# A helical minibinder for a bacterial DUF4440 protein

One valine on a strand of the target, a bacterial DUF4440 domain-containing protein, lies beneath three side chains of the starting binder. Around it are neighbouring strands, proline-containing loops and one face of a helix. The 88-residue minibinder covers this site mainly with its first two helices.

Target sequence: MTGLADIDDETVIAEVTAAFVGYERALMDYDPVALDEFFWRDERTIRFGVAENLYGHAAIAAYRRTRKSVPGRVLANTRITAIGRDAAVVNTEFAYPGDPRVGRQSQIWARRPEGWRVVAAHVSFREEFER

Starting binder: SHLQEFARLMKSKKDVSFMSQLQIQRQNGLKVDREEVRQLFVRIAKSARAEGYDRKRVREIFKYFLRMLGFSDEEVEELVEEIERAAR

Co-folded model of the target and the binder:
């Protein structure tokens, strides 16, 4: 192995694909215990939501307990880039039924002893004014 | 957008989750089962007809998402015809 990270290692892509599918299922079923488990249990874990900045796993878990469900969302153009054997980025577009906005989500995943975990997440919307 | 319109056509969180799984897998180099795709889109087409959606517009949305799932233009035309027949 060189000192430079390989890009898109097939094993990492397959593992992170499975992990992200599991995350999306937990979100759609709104299983807060499972959702908490997908995030790295550390003070450095960050989730920037549409309306909230959550610093640390505890803040993210507390936020999940303020909710009971989420609307179904359809994902499109989900792209996973693996960087080396222990990190990956997941980018996706999404939409909620009846919402005129197009959502975007980025997640940074890291391989940990307990499995793949989200270490950073960012969610935003844009409006399609120019189409 | 096609995404916003497709989201409106889907009435079941189970079908939403399944569609998301298919596109996540396909966009990242994994194969998807043609028959599973066909059956999903037949369910969506039946719901869209029951709701009175414009059939030409639904067809265009379906073509867009079938291409995103990696089907060739020829395969997309074949699938759309199969879906429309099955949804009658």
């Amino acid at each position: 192995m060189t000192g430079l990270a390989d890009i898109d290692d097939e094993t990492v892509i397959a593992e992170v694909t499975a992990a992200f599918v599991g995350y999306e299922r937990a979100l759609m079923d709104y299983d807060p215990v499972a959702l908490d488990e997908f995030f790295w249990r550390d003070e450095r874990t960050i989730r920037f939501g549409v309306a909230e900045n959550l610093y640390g796993h505890a803040a993210i878990a507390a936020y999940r307990r303020t909710r009971k469900s989420v609307p179904g969302r359809v994902l499109a153009n989900t792209r996973i880039t693996a960087i080396g054997r222990d990190a990956a980025v997941v980018n996706t577009e999404f939409a909620y039924p009846g919402d005129p906005r197009v959502g975007r989500q980025s997640q940074i995943w890291a391989r940990r002893p307990e499995g793949w975990r989200v270490v950073a997440a960012h969610v935003s919307f844009r409006e399609e004014f120019e189409r | 957008s096609h995404l916003q319109e497709f989201a409106r056509l889907m009435k079941s969180k189970k079908d939403v989750s399944f569609m998301s799984q298919l596109q996540i897998q396909r966009q990242n180099g994994l194969k998807v089962d043609r028959e599973e795709v066909r059956q999903l889109f037949v369910r969506i087409a039946k719901s869209a007809r029951a709701e009175g959606y414009d059939r030409k517009r639904v067809r265009e949305i379906f073509k867009y998402f079938l291409r995103m799932l990696g089907f060739s233009d020829e395969e997309v035309e074949e699938l759309v015809e199969e879906i429309e027949r099955a949804a009658r």

That valine is the target's Val74. All structures here are computed, and all effects on binding are predicted from them rather than measured. Mutations are always in the binder, and each round modifies the running best and is compared with it.

## Round 1: Ala7Ile + Asn28Arg

The predicted verdict on Ala7Ile + Asn28Arg is strongly detrimental, and the variant cannot be placed reliably. Ala7, in helix 1, rests against the target's Val74 and Pro97, while Asn28, in helix 2, hydrogen-bonds to the backbone of target Thr78 and Ile80. Either larger replacement could disturb a close fit.

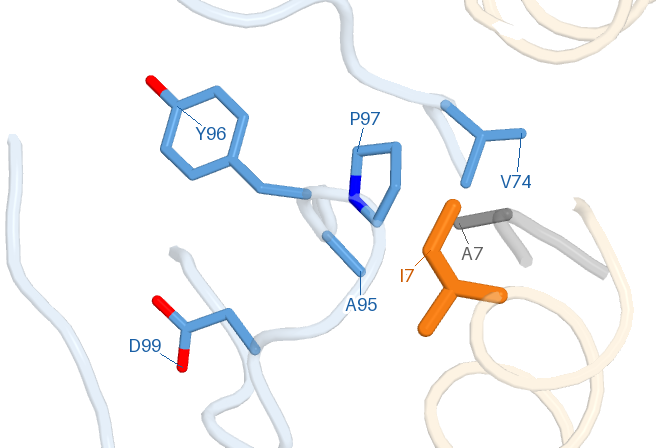
Ala7Ile near Val74, Ala95 and Pro97, with the old side chain gray, the new one orange and target residues blue. Throughout, dashed lines are the polar contacts of just the one model drawn; the description keeps to bonds found in a majority of the models.

## Round 2: Leu3Ser + Gln23Ala

Here is what Leu3Ser + Gln23Ala does in the model: it sharply lowers affinity, leaving no dependable pose. Leu3, in helix 1, fits among the target's Val74, Ala76, Glu93, Phe94 and Ala95. Gln23, in helix 2, hydrogen-bonds to target Leu75, Asn77 and Thr78. Shortening both probably removes a hydrophobic anchor and a polar one together.

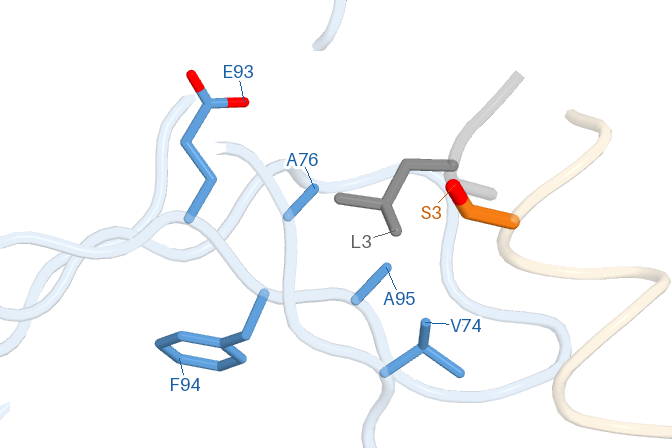
Leu3Ser among Val74, Ala76, Glu93, Phe94 and Ala95.

## Round 3: Ser1Arg + Arg8Asn + Lys13Gly

For Ser1Arg + Arg8Asn + Lys13Gly, predicted binding is much lower and the placement uncertain. Ser1 and Arg8 only graze the target, whereas Lys13, in helix 2, hydrogen-bonds to the backbone of target Met28 and Val70. Glycine cannot supply those bonds, making it the likeliest, though unproven, cause.

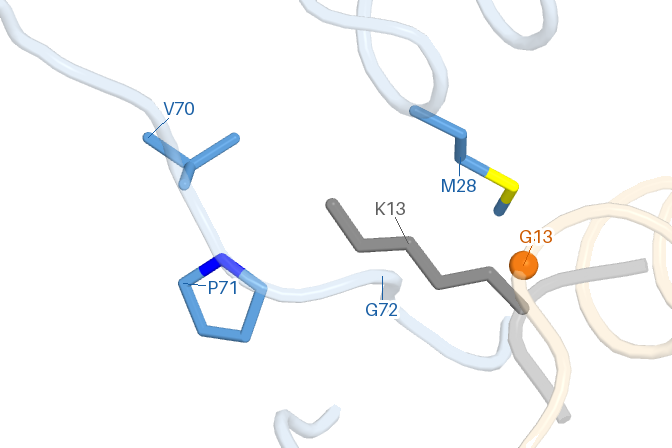
Lys13Gly beside Met28, Val70, Pro71 and Gly72.

## Round 4: Lys13Arg + Gln23Asn

Put simply, Lys13Arg + Gln23Asn is expected to make the binder hold less tightly, and no trustworthy pose emerges. Both mutations keep the chemistry but alter the reach. Asparagine, one carbon shorter than glutamine, may fall short of the target backbone around Asn77, although the arginine's share is unknown.

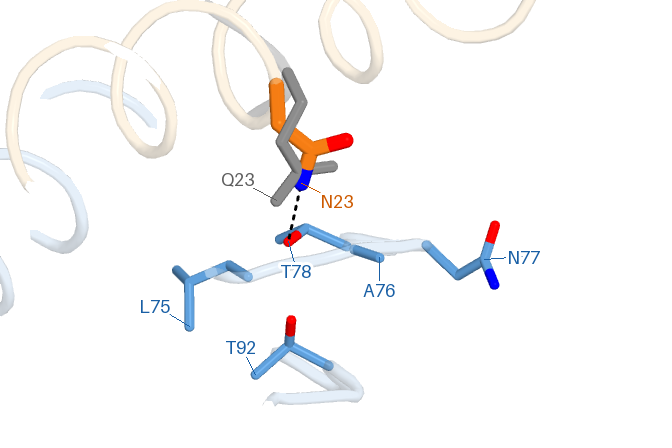
Gln23Asn beside Leu75, Ala76, Asn77 and Thr78.

## Round 5: Val16Phe

Val16Phe, compared with the running best, is predicted to enhance affinity greatly. In helix 2, valine touches only the target's Arg73 and Val74; phenylalanine also reaches Gly72 and Pro97. The ring appears to fill space between two target loops, outweighing small losses such as the hydrogen bond from binder Lys13 to target Met28. This variant becomes the running best.

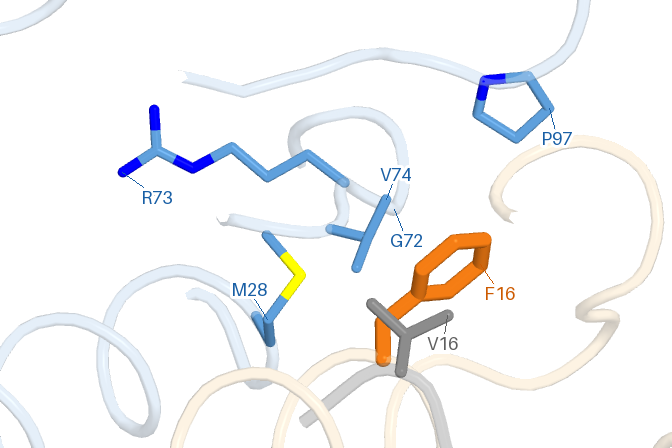
Val16Phe amid Gly72, Arg73, Val74 and Pro97.

## Round 6: Gln27Glu

With Gln27Glu, the modelled interaction is undermined. Gln27, in helix 2, now only brushes the target, and glutamate gains hydrogen bonds to the backbone of Asn77 and Thr78. However, the binder's Ser20 and Gln23 both lose theirs to target Leu75. The new bonds seem to come at the expense of better ones, so glutamine stays.

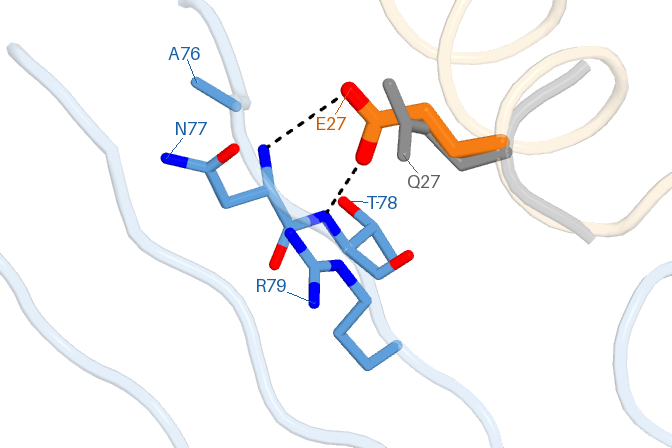
Gln27Glu beside Asn77, Thr78 and Arg79.

## Round 7: Met68Ala

The computed verdict on Met68Ala is highly unfavourable. Met68, in helix 4, lightly touches the target's Ala76 and Asn77, and alanine makes no lasting contact. The binder's Ser20 also loses its bond to target Leu75, and Gln23 its packing against Ala76. Bulk at position 68 may therefore help brace helix 2.

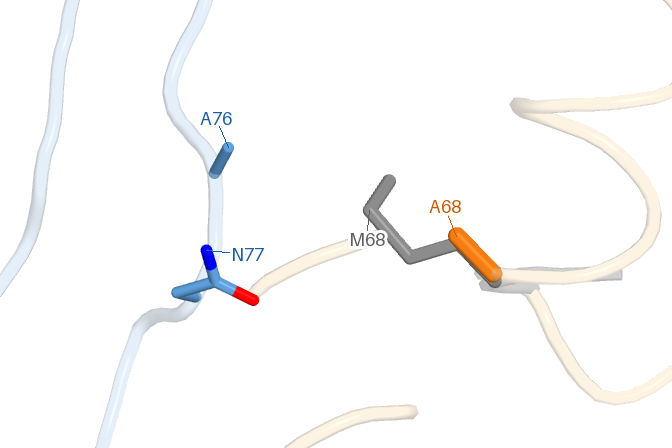
Met68Ala near Ala76 and Asn77.

## Round 8: Met10Val + Ser20Asn

Met10Val + Ser20Asn raises predicted affinity and is carried forward. Ser20, in helix 2, bonds to the backbone of target Leu75. Asparagine bonds to both Arg73 and Leu75 and lies against Glu24 and Val74, although binder Gln23 gives up its own Leu75 bond. An amide, both donor and acceptor, suits an exposed strand edge. Val10, in a loop, adds only a faint touch on Val74, but the two effects are not separated.

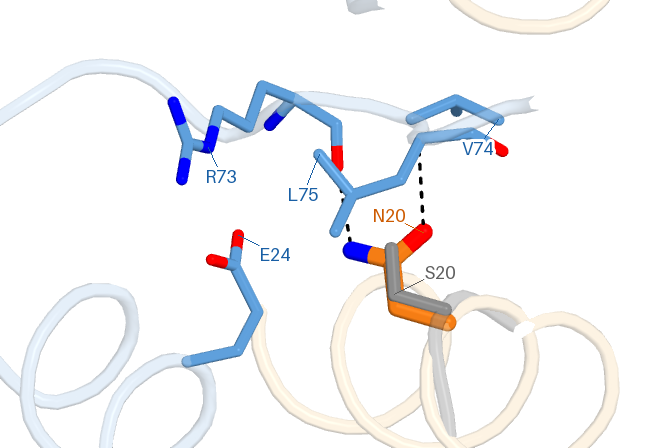
Ser20Asn beside Glu24, Arg73, Val74 and Leu75.

## Round 9: Arg8Asn

For Arg8Asn, predicted binding is essentially steady. Arginine, in helix 1, skims the target's Pro97 and Gly98, while asparagine hydrogen-bonds to the Gly98 backbone. A peripheral bond probably gains little over bonding to water. The running best keeps Arg8.

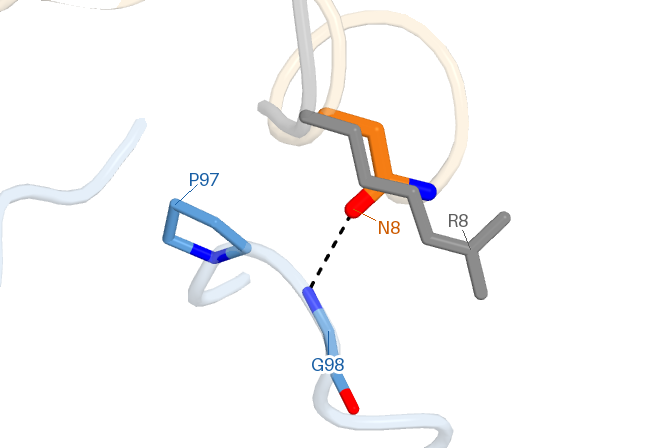
Arg8Asn near Pro97 and Gly98.

## Round 10: Ala7Glu + Phe16Thr + Ser17Val

In short, Ala7Glu + Phe16Thr + Ser17Val is predicted to loosen the binder's grip severely. Thr16 loses the ring's contacts with target Gly72, Arg73 and Pro97, and binder Lys13 lets go of Val70, Pro71 and Gly72. Glu7 brings a charge against nonpolar Val74 and Pro97. Val17's added packing on target Arg25 and Met28 evidently does not compensate.

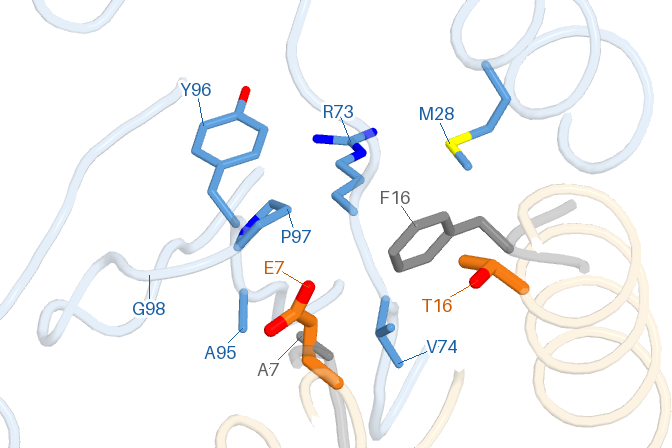
Phe16Thr and Ala7Glu near Met28, Arg73, Val74 and Pro97.

## Round 11: Gln4Asn + Gln21Leu

Against the running best, Gln4Asn + Gln21Leu is predicted to reduce affinity. Asn4, in helix 1, shifts a backbone hydrogen bond from the target's Pro100 to Asp99. Leu21, in helix 2, touches target Val21 just as glutamine does, while binder Phe16 loses target Met28. These modest changes do not clearly explain the decline.

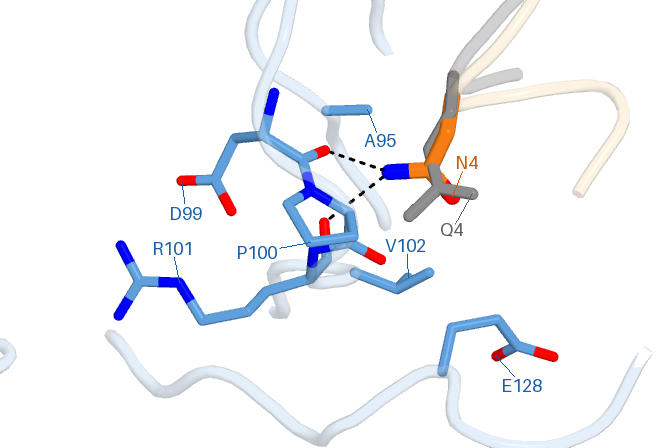
Gln4Asn beside Asp99, Pro100 and Arg101.

## Round 12: Leu3Tyr + Val10Ala

With Leu3Tyr + Val10Ala, the computed interaction is badly weakened. Tyrosine gains a hydrogen bond to target Glu93 but forfeits leucine's contacts with Val74 and Phe94, and Ala10 loses its light touch on Val74. The hollow around position 3 may suit a branched aliphatic group better than a long, flat ring.

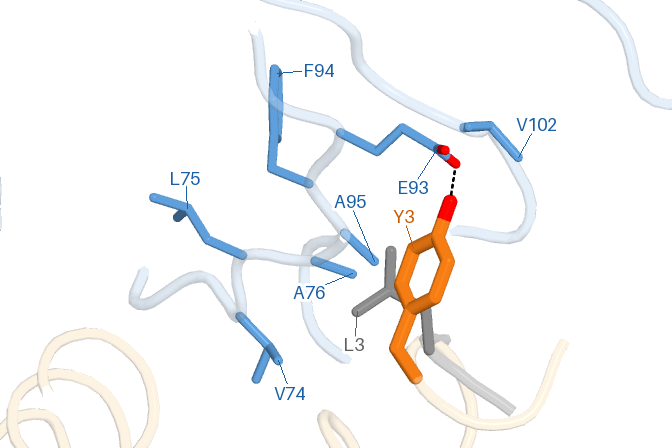
Leu3Tyr among Val74, Ala76, Glu93, Phe94 and Ala95.

## Round 13: Leu3Trp + Gln21Tyr + Gln23Lys

The prediction for Leu3Trp + Gln21Tyr + Gln23Lys is strongly detrimental, with no credible placement. Tryptophan may overfill leucine's hollow, and tyrosine adds bulk by target Val21. Lysine can donate hydrogen bonds but cannot accept them, so it is an unlikely substitute for Gln23's amide at Asn77 and Thr78. Any of these could be responsible.

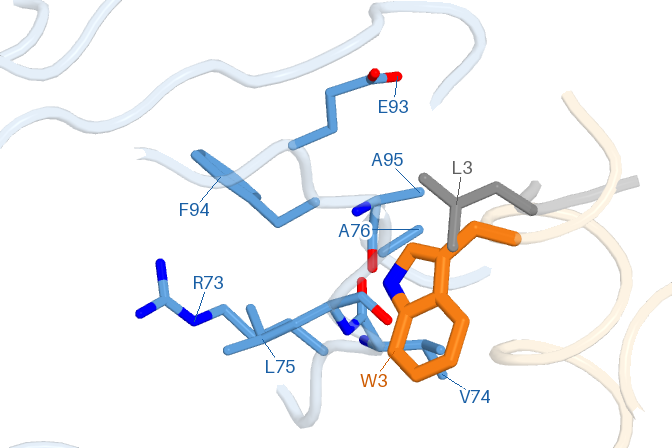
Leu3Trp, laid onto the earlier design's pose, near Val74, Ala76, Glu93 and Phe94.

## Round 14: Lys13Arg + Leu30Tyr + Met68Leu

Lys13Arg + Leu30Tyr + Met68Leu leaves modelled affinity about unchanged and is not adopted. Arg13 bonds to the backbone of target Met28 and Val70 but loses packing on Pro71 and Gly72. Tyr30, in a loop, keeps contact with target Thr17 and adds a backbone bond to Ala14, while Leu68 sits more loosely against Ala76. Arginine's acceptance here casts suspicion on Gln23Asn in round 4, though the backgrounds differ.

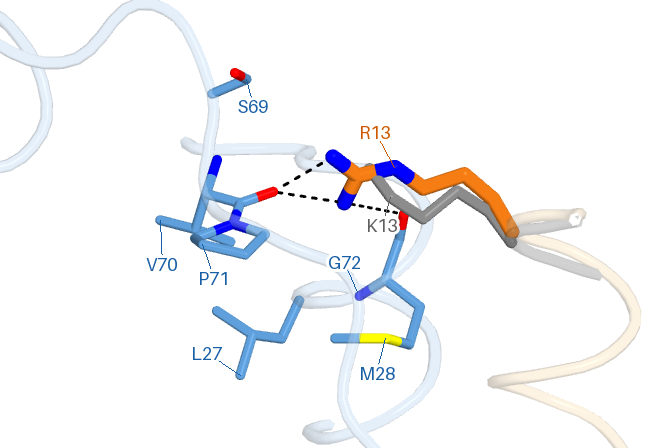
Lys13Arg beside Met28, Val70, Pro71 and Gly72.

## Round 15: Gln4Val + Phe6Met + Met19Leu

For Gln4Val + Phe6Met + Met19Leu, predicted binding is higher, and the variant becomes the running best. Val4 gives up backbone bonds to target Pro100 and Arg101 but still rests on Pro100. Met6, in helix 1, retains contact with Val74, which Leu19 in helix 2 and Phe65 in helix 4 now also reach. Fuller burial of this target valine is a plausible joint benefit.

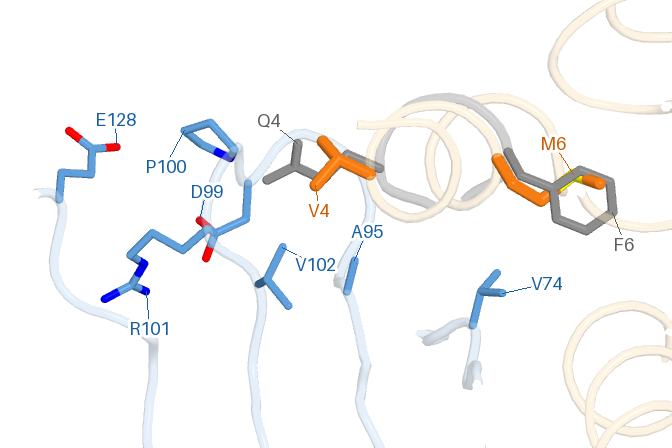
Gln4Val and Phe6Met near Val74, Pro100 and Arg101.

## Round 16: Gln21Leu

Put plainly, Gln21Leu is expected to make the binder hold far less tightly. Leucine keeps contact with target Val21 and adds Glu24, but binder Asn28 loses both backbone bonds, to Thr78 and Ile80, and Ala7 leaves Val74. A nonpolar branch beside a charged residue may shift helix 2. This mutation may also have contributed to the decline in round 11.

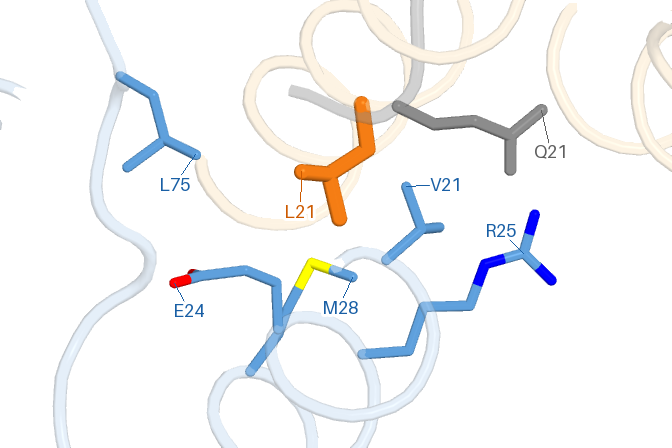
Gln21Leu facing Val21, Glu24 and Arg25.

## Round 17: Ala7Gly + Ile24Leu

Relative to the running best, Ala7Gly + Ile24Leu is predicted to reduce affinity sharply. Glycine gives up alanine's packing on target Val74, Ala95 and Tyr96 and may destabilize helix 1. Leu24, in helix 2, keeps target Phe20, Val21 and Thr78 but misses Leu75, and binder Asn28 loses its Thr78 bond. Shape seems to matter as well as hydrophobicity, though neither mutation is tested alone.

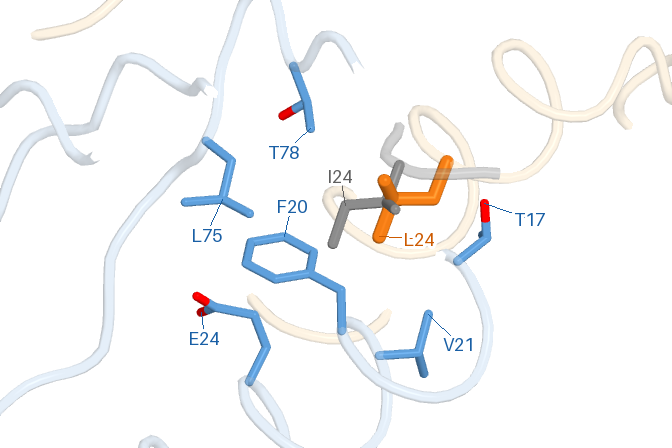
Ile24Leu among Phe20, Val21, Leu75 and Thr78.

## Round 18: Met6Ile + Lys13Leu + Ile24Gly

With Met6Ile + Lys13Leu + Ile24Gly, the predicted interaction is heavily undermined and the pose unresolved. Leucine cannot replace lysine's bonds to target Met28 and Val70, and glycine leaves nothing to fill Ile24's hydrophobic patch. Either loss could suffice, which obscures the effect of Ile6 beside Val74.

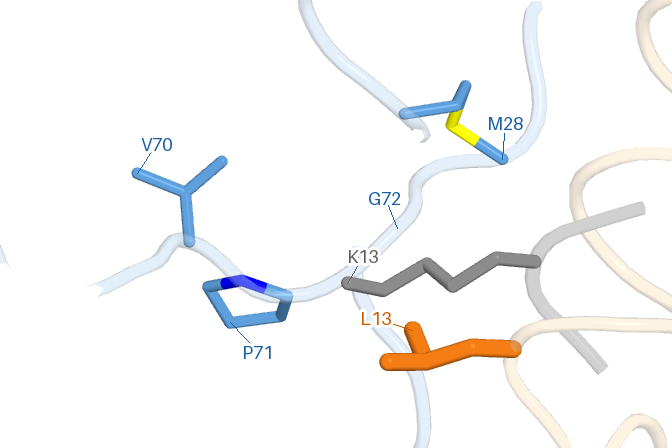
Lys13Leu beside Met28, Val70, Pro71 and Gly72.

## Round 19: Met6Val + Leu19Val + Gln23Glu

The modelled verdict on Met6Val + Leu19Val + Gln23Glu is strongly unfavourable. Val6 still meets target Val74, but Val19 scarcely reaches it and binder Phe65 loses it. Glu23 keeps backbone bonds to Asn77 and Thr78 but loses the bond to Thr78's side chain. Thinner packing and a partly buried charge may both contribute.

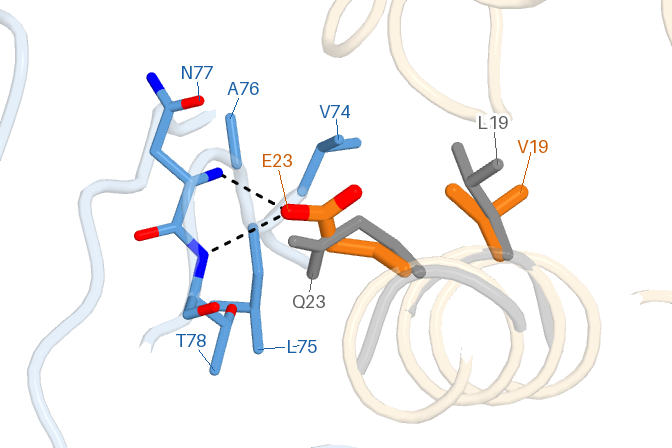
Gln23Glu and Leu19Val along Val74, Leu75, Ala76, Asn77 and Thr78.

## The best design

The overall best is the round 15 variant, carrying Gln4Val + Phe6Met + Met10Val + Val16Phe + Met19Leu + Ser20Asn. It is predicted to bind far better than the starting design, and its interface is modelled with confidence.

Final binder: SHLVEMARLVKSKKDFSFLNQLQIQRQNGLKVDREEVRQLFVRIAKSARAEGYDRKRVREIFKYFLRMLGFSDEEVEELVEEIERAAR

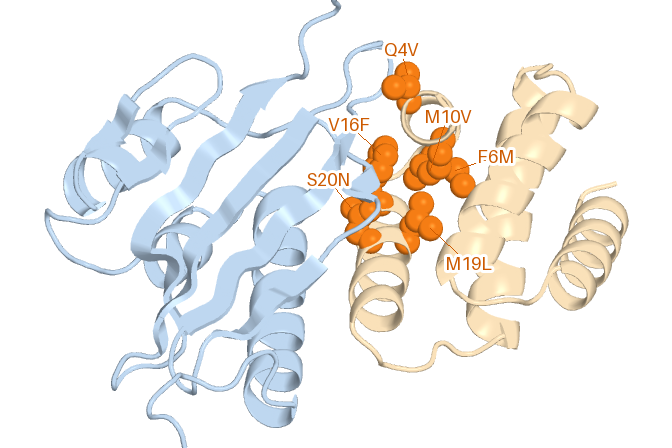
The whole final complex, with the target pale blue, the binder pale orange and side chains that differ from the start as orange spheres.

## What this target wants

The predictions favor a nonpolar enclosure around the target's Val74, built from binder Leu3, Met6, Ala7, Phe16, Leu19 and Phe65. The clearest single gain is an aromatic ring at position 16, reaching target Gly72 and Pro97. Binder Ile24 covers a second patch at target Phe20, Val21 and Leu75, and position 68 appears to need a sizeable hydrophobic side chain.

They also favor polar groups that meet exposed target backbone: lysine or arginine at binder position 13, and neutral amides at 20, 23 and 28. Glutamine is preferred over leucine at 21 and over glutamate at 27.

The changes to avoid, many seen only in combination, are serine or large rings at position 3, departures from alanine at 7, and loss of side-chain volume at 16, 19, 24 or 68. An added hydrogen bond is not enough by itself to improve predicted binding, especially when it displaces those along the target's Leu75 to Ile80.